# Side-chain changes in a minibinder against a thioredoxin family protein

The target was a thioredoxin family protein from Bacteroidota, possibly a single domain of it, and the binder was a 63-residue miniprotein. All structures and outcomes described here were computed, and none was measured experimentally.

Target sequence: MKKAILPLLLTFLSTSLLAQVQAEITADREHEGGRIVKGVITAEWLLKDSVFNKDYTGRPPGYTPDAQALDILRRKGDSIQLFVFMGTWCEDSRFVVPRLFFLLDAAGYSKQKLTIVGVDRSKQTLGNLTQTLAVKNVPTIIAFKNGKELGRVVEYGKSGLFDKDLGEVLTPKQGAQ

Starting design: QPESKKVELTEEDQQLLKELNDFFEEQQKKKKEDPPSEEEAKQYEDLMKRLPKFSQKEYEKLQ

The two are predicted to dock like this:
């Protein structure tokens, strides 16, 4: 008799899978007019968001992309897909993502090969992608080739220069798989 | 002013998200040094080609 509840719990788990594929947009109470987006978003959507657009249009003053990152993206970018996990509410994301866009444009890298994933303040998003990929901070840039992760840049990167660190990620090293 | 709005994705987009998550979950079960199979590389390439086709019009309704 106590086991009769288990089949009902499995039914609830099936219903919960439908919620994982719905994008959500909520008001960001910490920024007037700001929004928090959970889901895969486009650069076009970000450019229409008033909070993100404000930072993008004033950027990037004095930013010169890292020369090694530019070179490797130009030479190998066609075989590389990028994911960027970001929060529209996150100042670090609003700093890094516009500079990432500028770097990719300067390299001739197609942003159709860039997947932009918005997360909430708890770092949750569609499909549990942050849990599956162990993304704990934003922004996080992950590079893939043929379905294998080459590496990632968390926030500003270990060097404090996200583009330099991205260039290092894209450059294979001895002992790397 | 609603606190949240949900964007219902098309069945195609829902299937894509499911397949993407399943692919990454399966990759976590494999050893890091294992090379991708030809089938895994093809599956990944298919997923990456479909990602730019998310239902952007539904997001536009929430601008």
């Amino acid at each position: 008799m106590k086991k009769a509840i288990l089949p009902l719990l499995l039914t609830f788990l099936s219903t919960s899978l439908l919620a994982q594929v719905q994008a959500e947009i909520t008001a960001d109470r910490e920024h007037e007019g700001g929004r928090i987006v959970k889901g895969v978003i486009t650069a076009e959507w970000l450019l229409k968001d008033s909070v993100f657009n404000k930072d993008y249009t004033g950027r990037p003053p004095g930013y010169t992309p890292d020369a090694q990152a530019l070179d490797i993206l130009r030479r190998k970018g066609d075989s590389i897909q990028l994911f960027v996990f970001m929060g529209t509410w996150c100042e670090d994301s609003r700093f890094v993502v516009p500079r990432l866009f500028f770097l990719l444009d300067a390299a001739g890298y197609s942003k159709q090969k860039l997947t932009i994933v918005g997360v909430d303040r708890s770092k949750q998003t569609l499909g549990n992608l942050t849990q599956t990929l162990a993304v704990k901070n934003v922004p996080t840039i992950i590079a893939f080739k043929n379905g294998k992760e080459l590496g990632r840049v968390v926030e500003y990167g270990k060097s404090g220069l996200f583009d330099k660190d991205l260039g290092e990620v894209l450059t294979p090293k001895q002992g790397a798989q | 002013q609603p606190e949240s709005k949900k964007v219902e994705l098309t069945e195609e987009d829902q299937q894509l998200l499911k397949e993407l998550n399943d692919f990454f979950e399966e990759q976590q079960k494999k050893k890091k040094e294992d090379p991708p199979s030809e089938e895994e590389a093809k599956q990944y390439e298919d997923l990456m080609k479909r990602l730019p086709k998310f239902s952007q019009k539904e997001y536009e309704k929430l601008q």

The starting design had a short strand followed by two helices. The strand and preceding loop paired with the target's backbone from A23 to A27. On the first helix, the binder's L17 and L20 lay against target V21, L126, L129 and F83, while its F24 met target F83, L133 and F144. On the second, binder Y44 and M48 sat near target Q81, and binder Y59 reached target A23, V40 and I41.

## P35R and P52V

Combining P35R and P52V gave a far poorer predicted binder than the starting design. Binder P35, in the loop between the helices, had only grazed target K148, and P52, in the second helix, had grazed target Q112. The variant had no reliable pose. Prolines restrict the backbone, so these may have mattered more for shape than for contact.

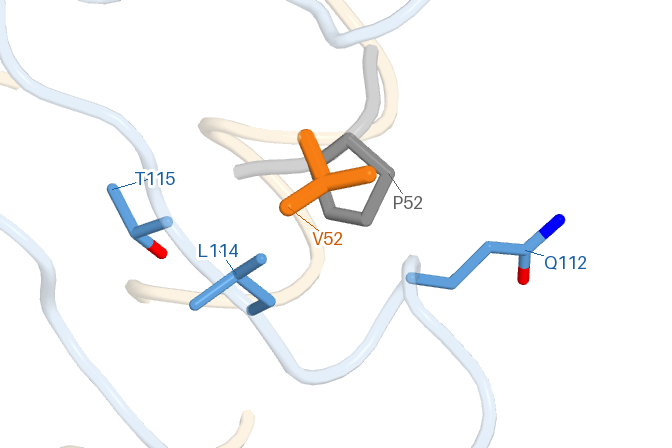
P52V laid onto the earlier pose near target Q112, L114 and T115, with the old side chain gray, the new one orange and target residues blue. Dashes in these pictures mark polar contacts in a single prediction; the text counts only contacts that most of the models share.

## Q14L and E25R

With Q14L and E25R in the first helix, the modelled interaction got weaker. Leucine rested on target V21 as glutamine had, and arginine, like glutamate, scarcely reached target T132. Farther away, binder P2 gained target R29, while Y59 lost its packing on target V40 and I41. The local contacts did not explain the decline.

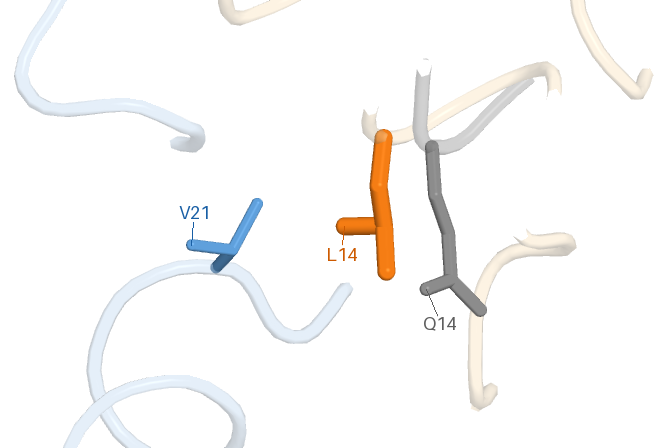
Q14L beside target V21.

## L20Y and Y59F

The variant carrying L20Y and Y59F was a much poorer predicted binder. Binder L20 had packed against target F83 and L129, and Y59 had hydrogen-bonded to the backbone of target V40. No dependable pose emerged. Tyrosine may have crowded the leucine's site, and phenylalanine has no side-chain hydrogen-bonding group, but the two effects could not be separated.

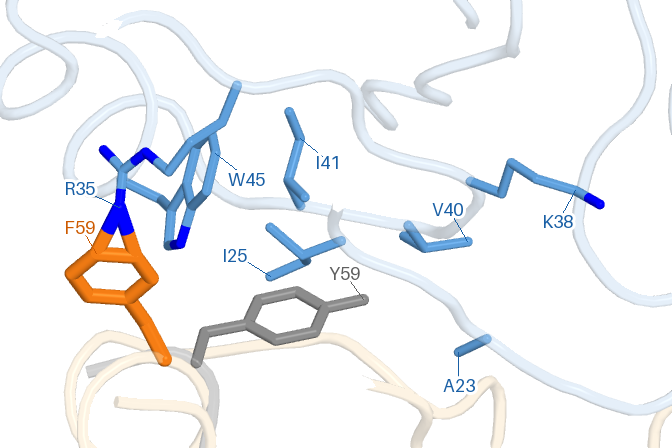
Y59F among target A23, I25, V40, I41 and W45.

## K6R and L9A

K6R and L9A together left predicted binding about the same. On the binder's strand, arginine formed a salt bridge with target E24, where lysine had simply packed. In the following loop, alanine gave up leucine's contact with target V21, and binder L17 also lost target L126. Gain and loss may have cancelled, and neither change was kept.

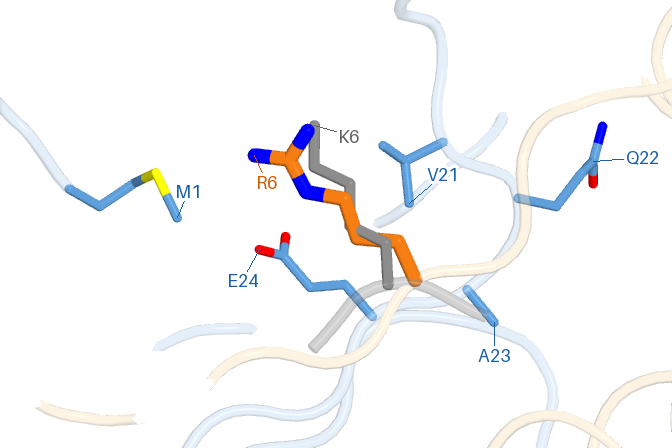
K6R near target Q22, A23 and E24.

## M48K

M48K alone made the modelled interaction far weaker. The methionine, in the binder's second helix, had lain against target Q81 and F83, and the lysine variant could not be placed with confidence. Both side chains are long and flexible, so the likely problem was putting a charge against a nonpolar aromatic surface.

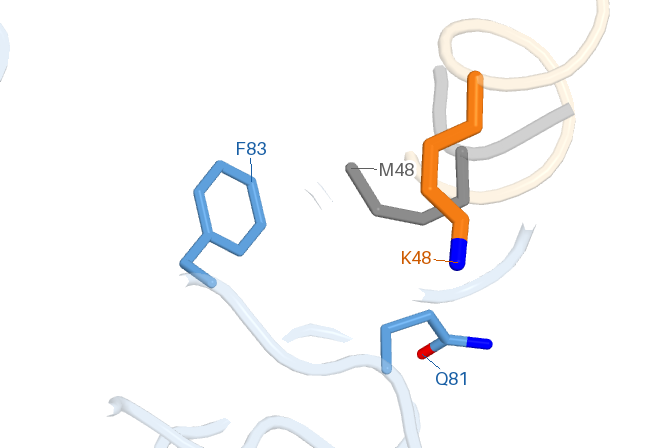
M48K laid onto the earlier pose beside target Q81 and F83.

## N21Y

Making N21Y in the first helix produced a poorer predicted binder. Asparagine had hydrogen-bonded to target T132, whereas tyrosine only packed against it. The pose shifted, creating some distant contacts but separating binder Q56 from target T42 and binder Y59 from target V40. A compact polar side chain appeared to suit this position better than a large ring.

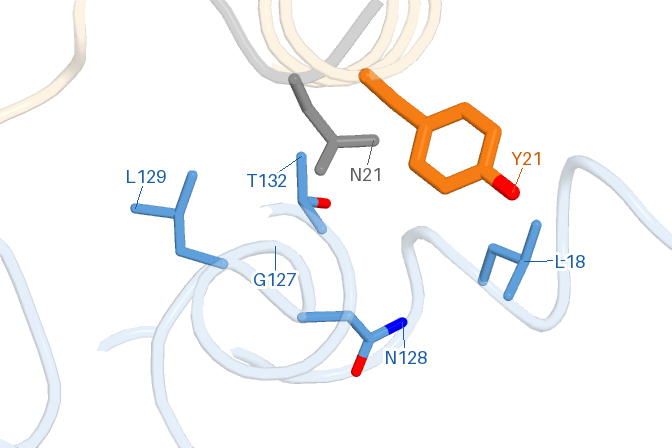
N21Y near target G127, N128, L129 and T132.

## Y59H

The modelled interaction got stronger with Y59H, near the end of the second helix. Histidine exchanged tyrosine's contacts with target A23, V40 and I41 for packing on target I25 and W45, plus a hydrogen bond to W45. The smaller, polar ring apparently found a more suitable niche, although binder Q56 lost target T42. This variant replaced the starting design as the best design so far.

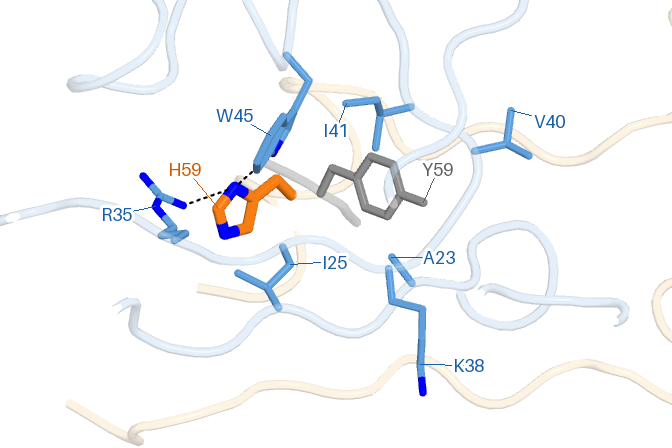
Y59H among target A23, I25, V40, I41 and W45.

## V7Y and F23N

Adding V7Y and F23N to that design weakened the modelled interaction greatly, and no trustworthy pose remained. Binder V7 had packed on target Q22 and paired with the backbone of target A23, while binder F23 had covered target G147. Either extra bulk on the strand or the loss of a flat nonpolar face on the first helix could have been responsible.

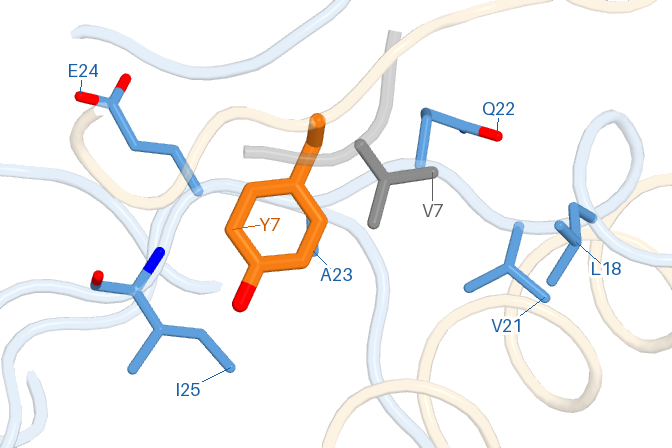
V7Y laid onto the earlier pose near target V21, Q22, A23 and E24.

## A41Q, Y44L and P52Q

A far poorer predicted binder resulted from A41Q, Y44L and P52Q, all in the second helix. Binder A41 had touched target N146, Y44 had spanned target Q81, N146 and G147, and P52 had met target Q22. The variant's pose was too uncertain to interpret. Losing the broad ring at position 44 was a plausible cause, though this was also another replacement of P52.

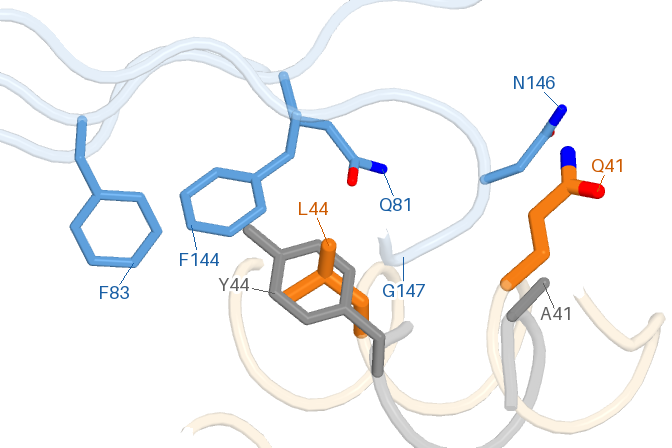
Y44L and A41Q near target Q81, F144, N146 and G147.

## Y44F and E58M

Y44F and E58M yielded a far better predicted binder. Phenylalanine retained tyrosine's contacts and also packed on target F144. Methionine settled against target V40, where glutamate had made no lasting contact. Both changes made the second helix less polar, which probably suited these hydrophobic target residues, but their separate contributions were unknown. Both were carried forward with Y59H in the best design so far.

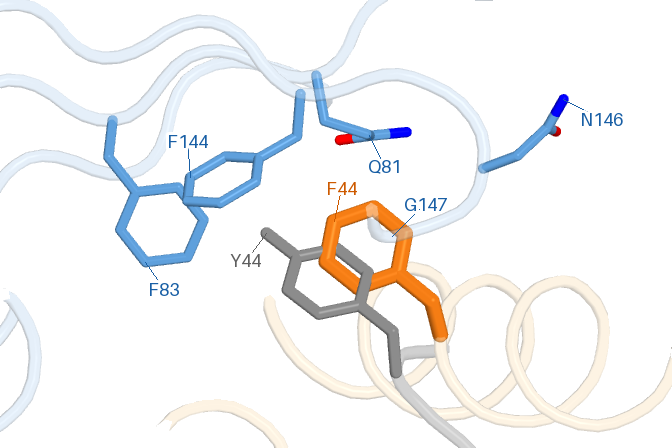
Y44F among target Q81, F83, F144, N146 and G147.

## Q28R

Predicted binding was essentially unchanged by Q28R. Glutamine, late in the binder's first helix, had only brushed target T132 and L133 in the best design so far. Arginine hydrogen-bonded to the backbone of T132, but an exposed bond competes with water and may add little. The change was not retained.

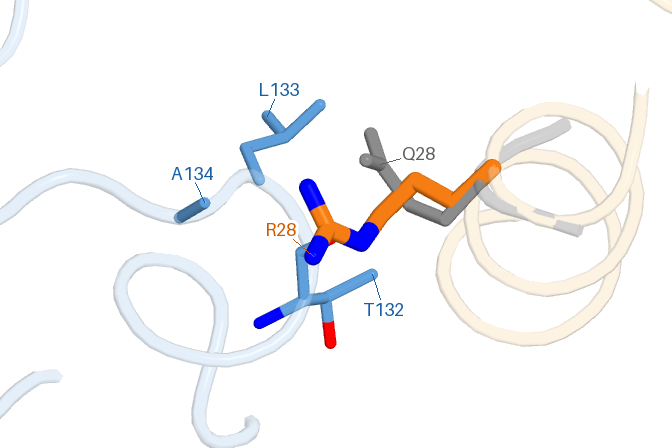
Q28R beside target T132, L133 and A134.

## L17M, L20N and K31L

With L17M, L20N and K31L, the modelled interaction became much weaker. Binder M17 kept leucine's contact with target L126 but lost G127. Binder positions 20 and 31 stayed on the fringes of target L129 and K148, respectively. Elsewhere, binder E3 lost its salt bridge to target R29, and L51 and M58 lost their packing. Polar asparagine may have unsettled the first helix's hydrophobic face, though no change was isolated.

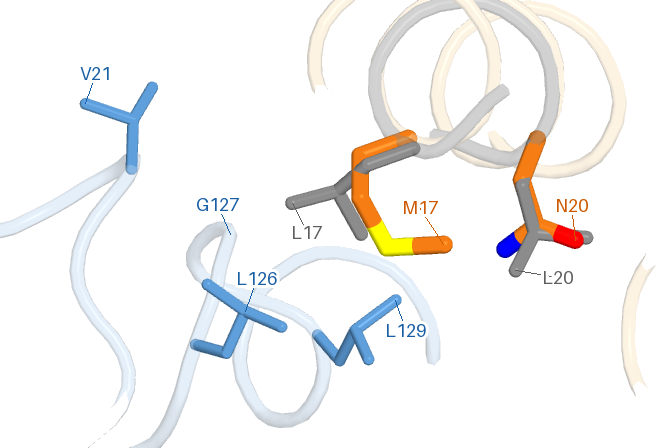
L17M and L20N near target V21, L126, G127 and L129.

## Q27L and F54I

The pair Q27L and F54I made a far poorer predicted binder. Leucine, on the first helix, packed more fully on target G147 than glutamine had. On the second, phenylalanine had bridged target V40 and L126, while isoleucine only skimmed V40. The binder's strand also lost contacts with target E24 and I25. The ring's lost reach may have outweighed new packing elsewhere.

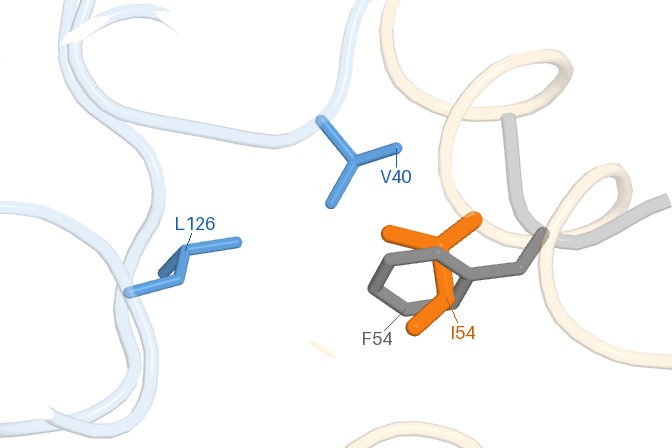
F54I with target V40 and L126.

## S4N

S4N made little difference to the modelled interaction and was not kept. Serine, on the binder's strand, had hydrogen-bonded to target E24. Asparagine instead packed on target T26 and bonded to the backbone of target A27. Binder L9 gained a backbone bond to target V21, but E3 lost its links to target A27 and R29, suggesting an even exchange.

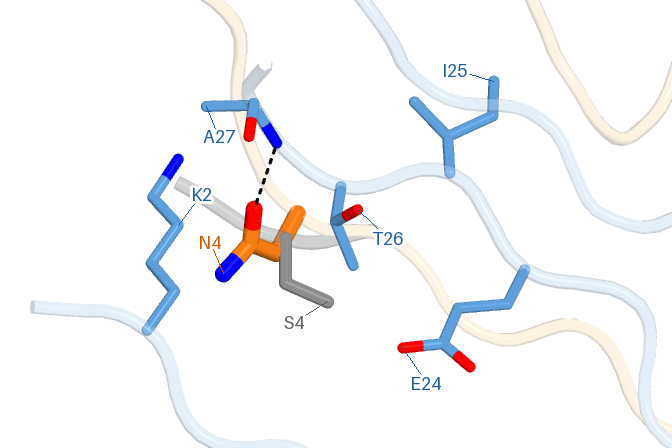
S4N near target E24, I25, T26 and A27.

## L17R and F24M

Introducing L17R and F24M into the first helix left the modelled interaction far weaker. Arginine still met target L126 and G127, and methionine still met target F83, L133 and F144, although binder E3, K5 and M58 lost contacts. Having the same neighbours need not mean fitting equally well: a charge beside leucine, or a flexible chain replacing a ring among aromatics, could each have been costly.

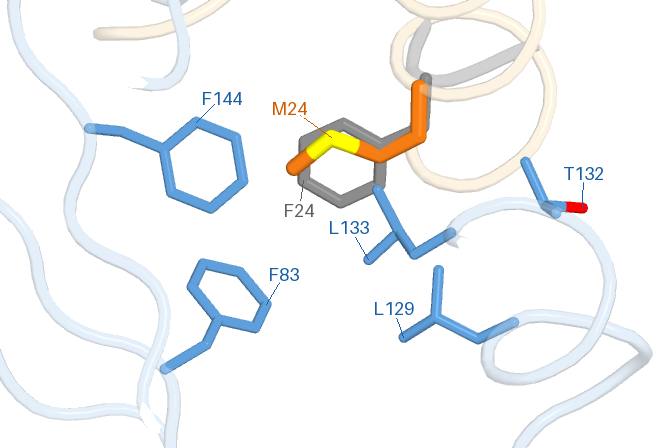
F24M among target F83, L129, L133 and F144.

## K5E, Q14L and E40L

The variant with K5E, Q14L and E40L was a poorer predicted binder. On the strand, glutamate preserved the backbone bond to target I25 but lost lysine's packing there. The new helical leucines made only glancing contacts, L14 with target Q22 and L40 with target N146 and G147. Binder K6 also lost target E24, perhaps because the strand now carried more negative charge near that acid.

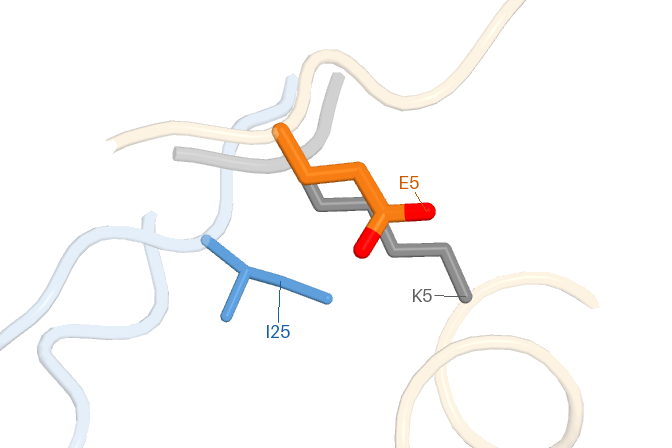
K5E beside target I25.

## D34E, A41K and S55K

D34E, A41K and S55K made the modelled interaction stronger, and all were kept. Binder E34, in the connecting loop, preserved the backbone hydrogen bond to target K148, and K41 packed on target N146 as alanine had. On the second helix, S55 had hardly reached target V40, I41 and T42. The longer lysine hydrogen-bonded to target T115 and to the backbone of target Q112 and L114. These bonds offered the likeliest explanation, although S55K was never tested alone.

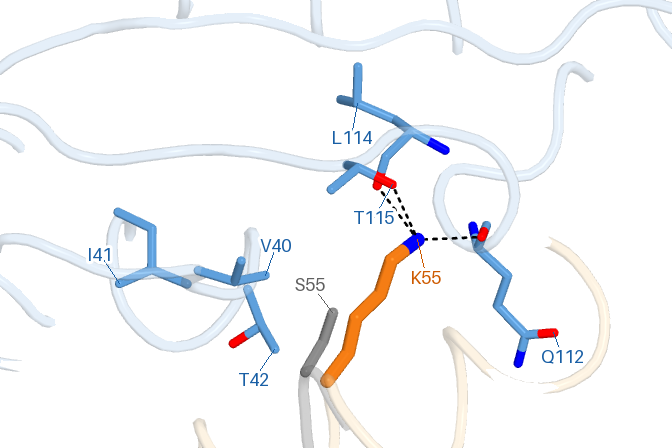
S55K with target V40, I41, T42, Q112, L114 and T115.

## The final design

That variant was the best overall, a far better predicted binder than the start, with a confidently modelled interface. It carried D34E, A41K, Y44F, S55K, E58M and Y59H. In its model, binder H59 lay against target T42, E44 and W45 and hydrogen-bonded to T42.

Final design: QPESKKVELTEEDQQLLKELNDFFEEQQKKKKEEPPSEEEKKQFEDLMKRLPKFKQKMHEKLQ

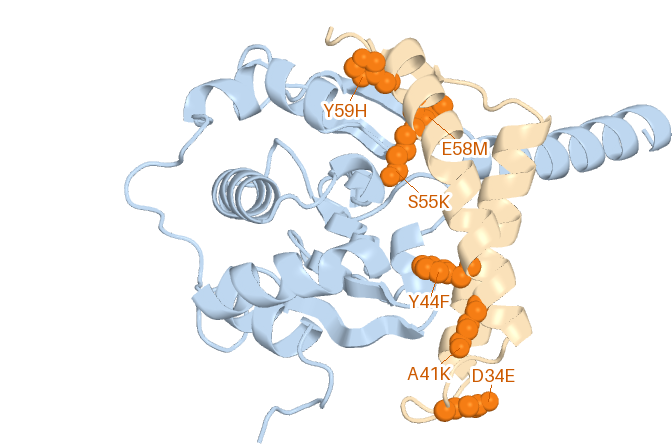
The final complex, with the target pale blue, the binder pale orange and side chains that differ from the start as orange spheres.

## What the target wants from a binder

The predictions favored a strand paired with target A23 to A27, together with helices presenting nonpolar side chains. Binder F24, F44 and M48 covered the patch around target F83 and F144, L17 lay on target L126, and F54 and M58 covered target V40. Around this packing, the predictions favored hydrogen-bonding side chains of suitable reach: asparagine at binder position 21 for target T132, lysine at 55 for target Q112 to T115, and histidine at 59 near target W45.

The clearest things to avoid, each tested alone, were lysine at binder position 48 and tyrosine at 21. Grouped changes also argued, less directly, against replacing L17, L20 or P52, or removing the rings at 23, 24, 44 and 54. New polar contacts at binder positions 4, 6 and 28 brought no clear predicted gain.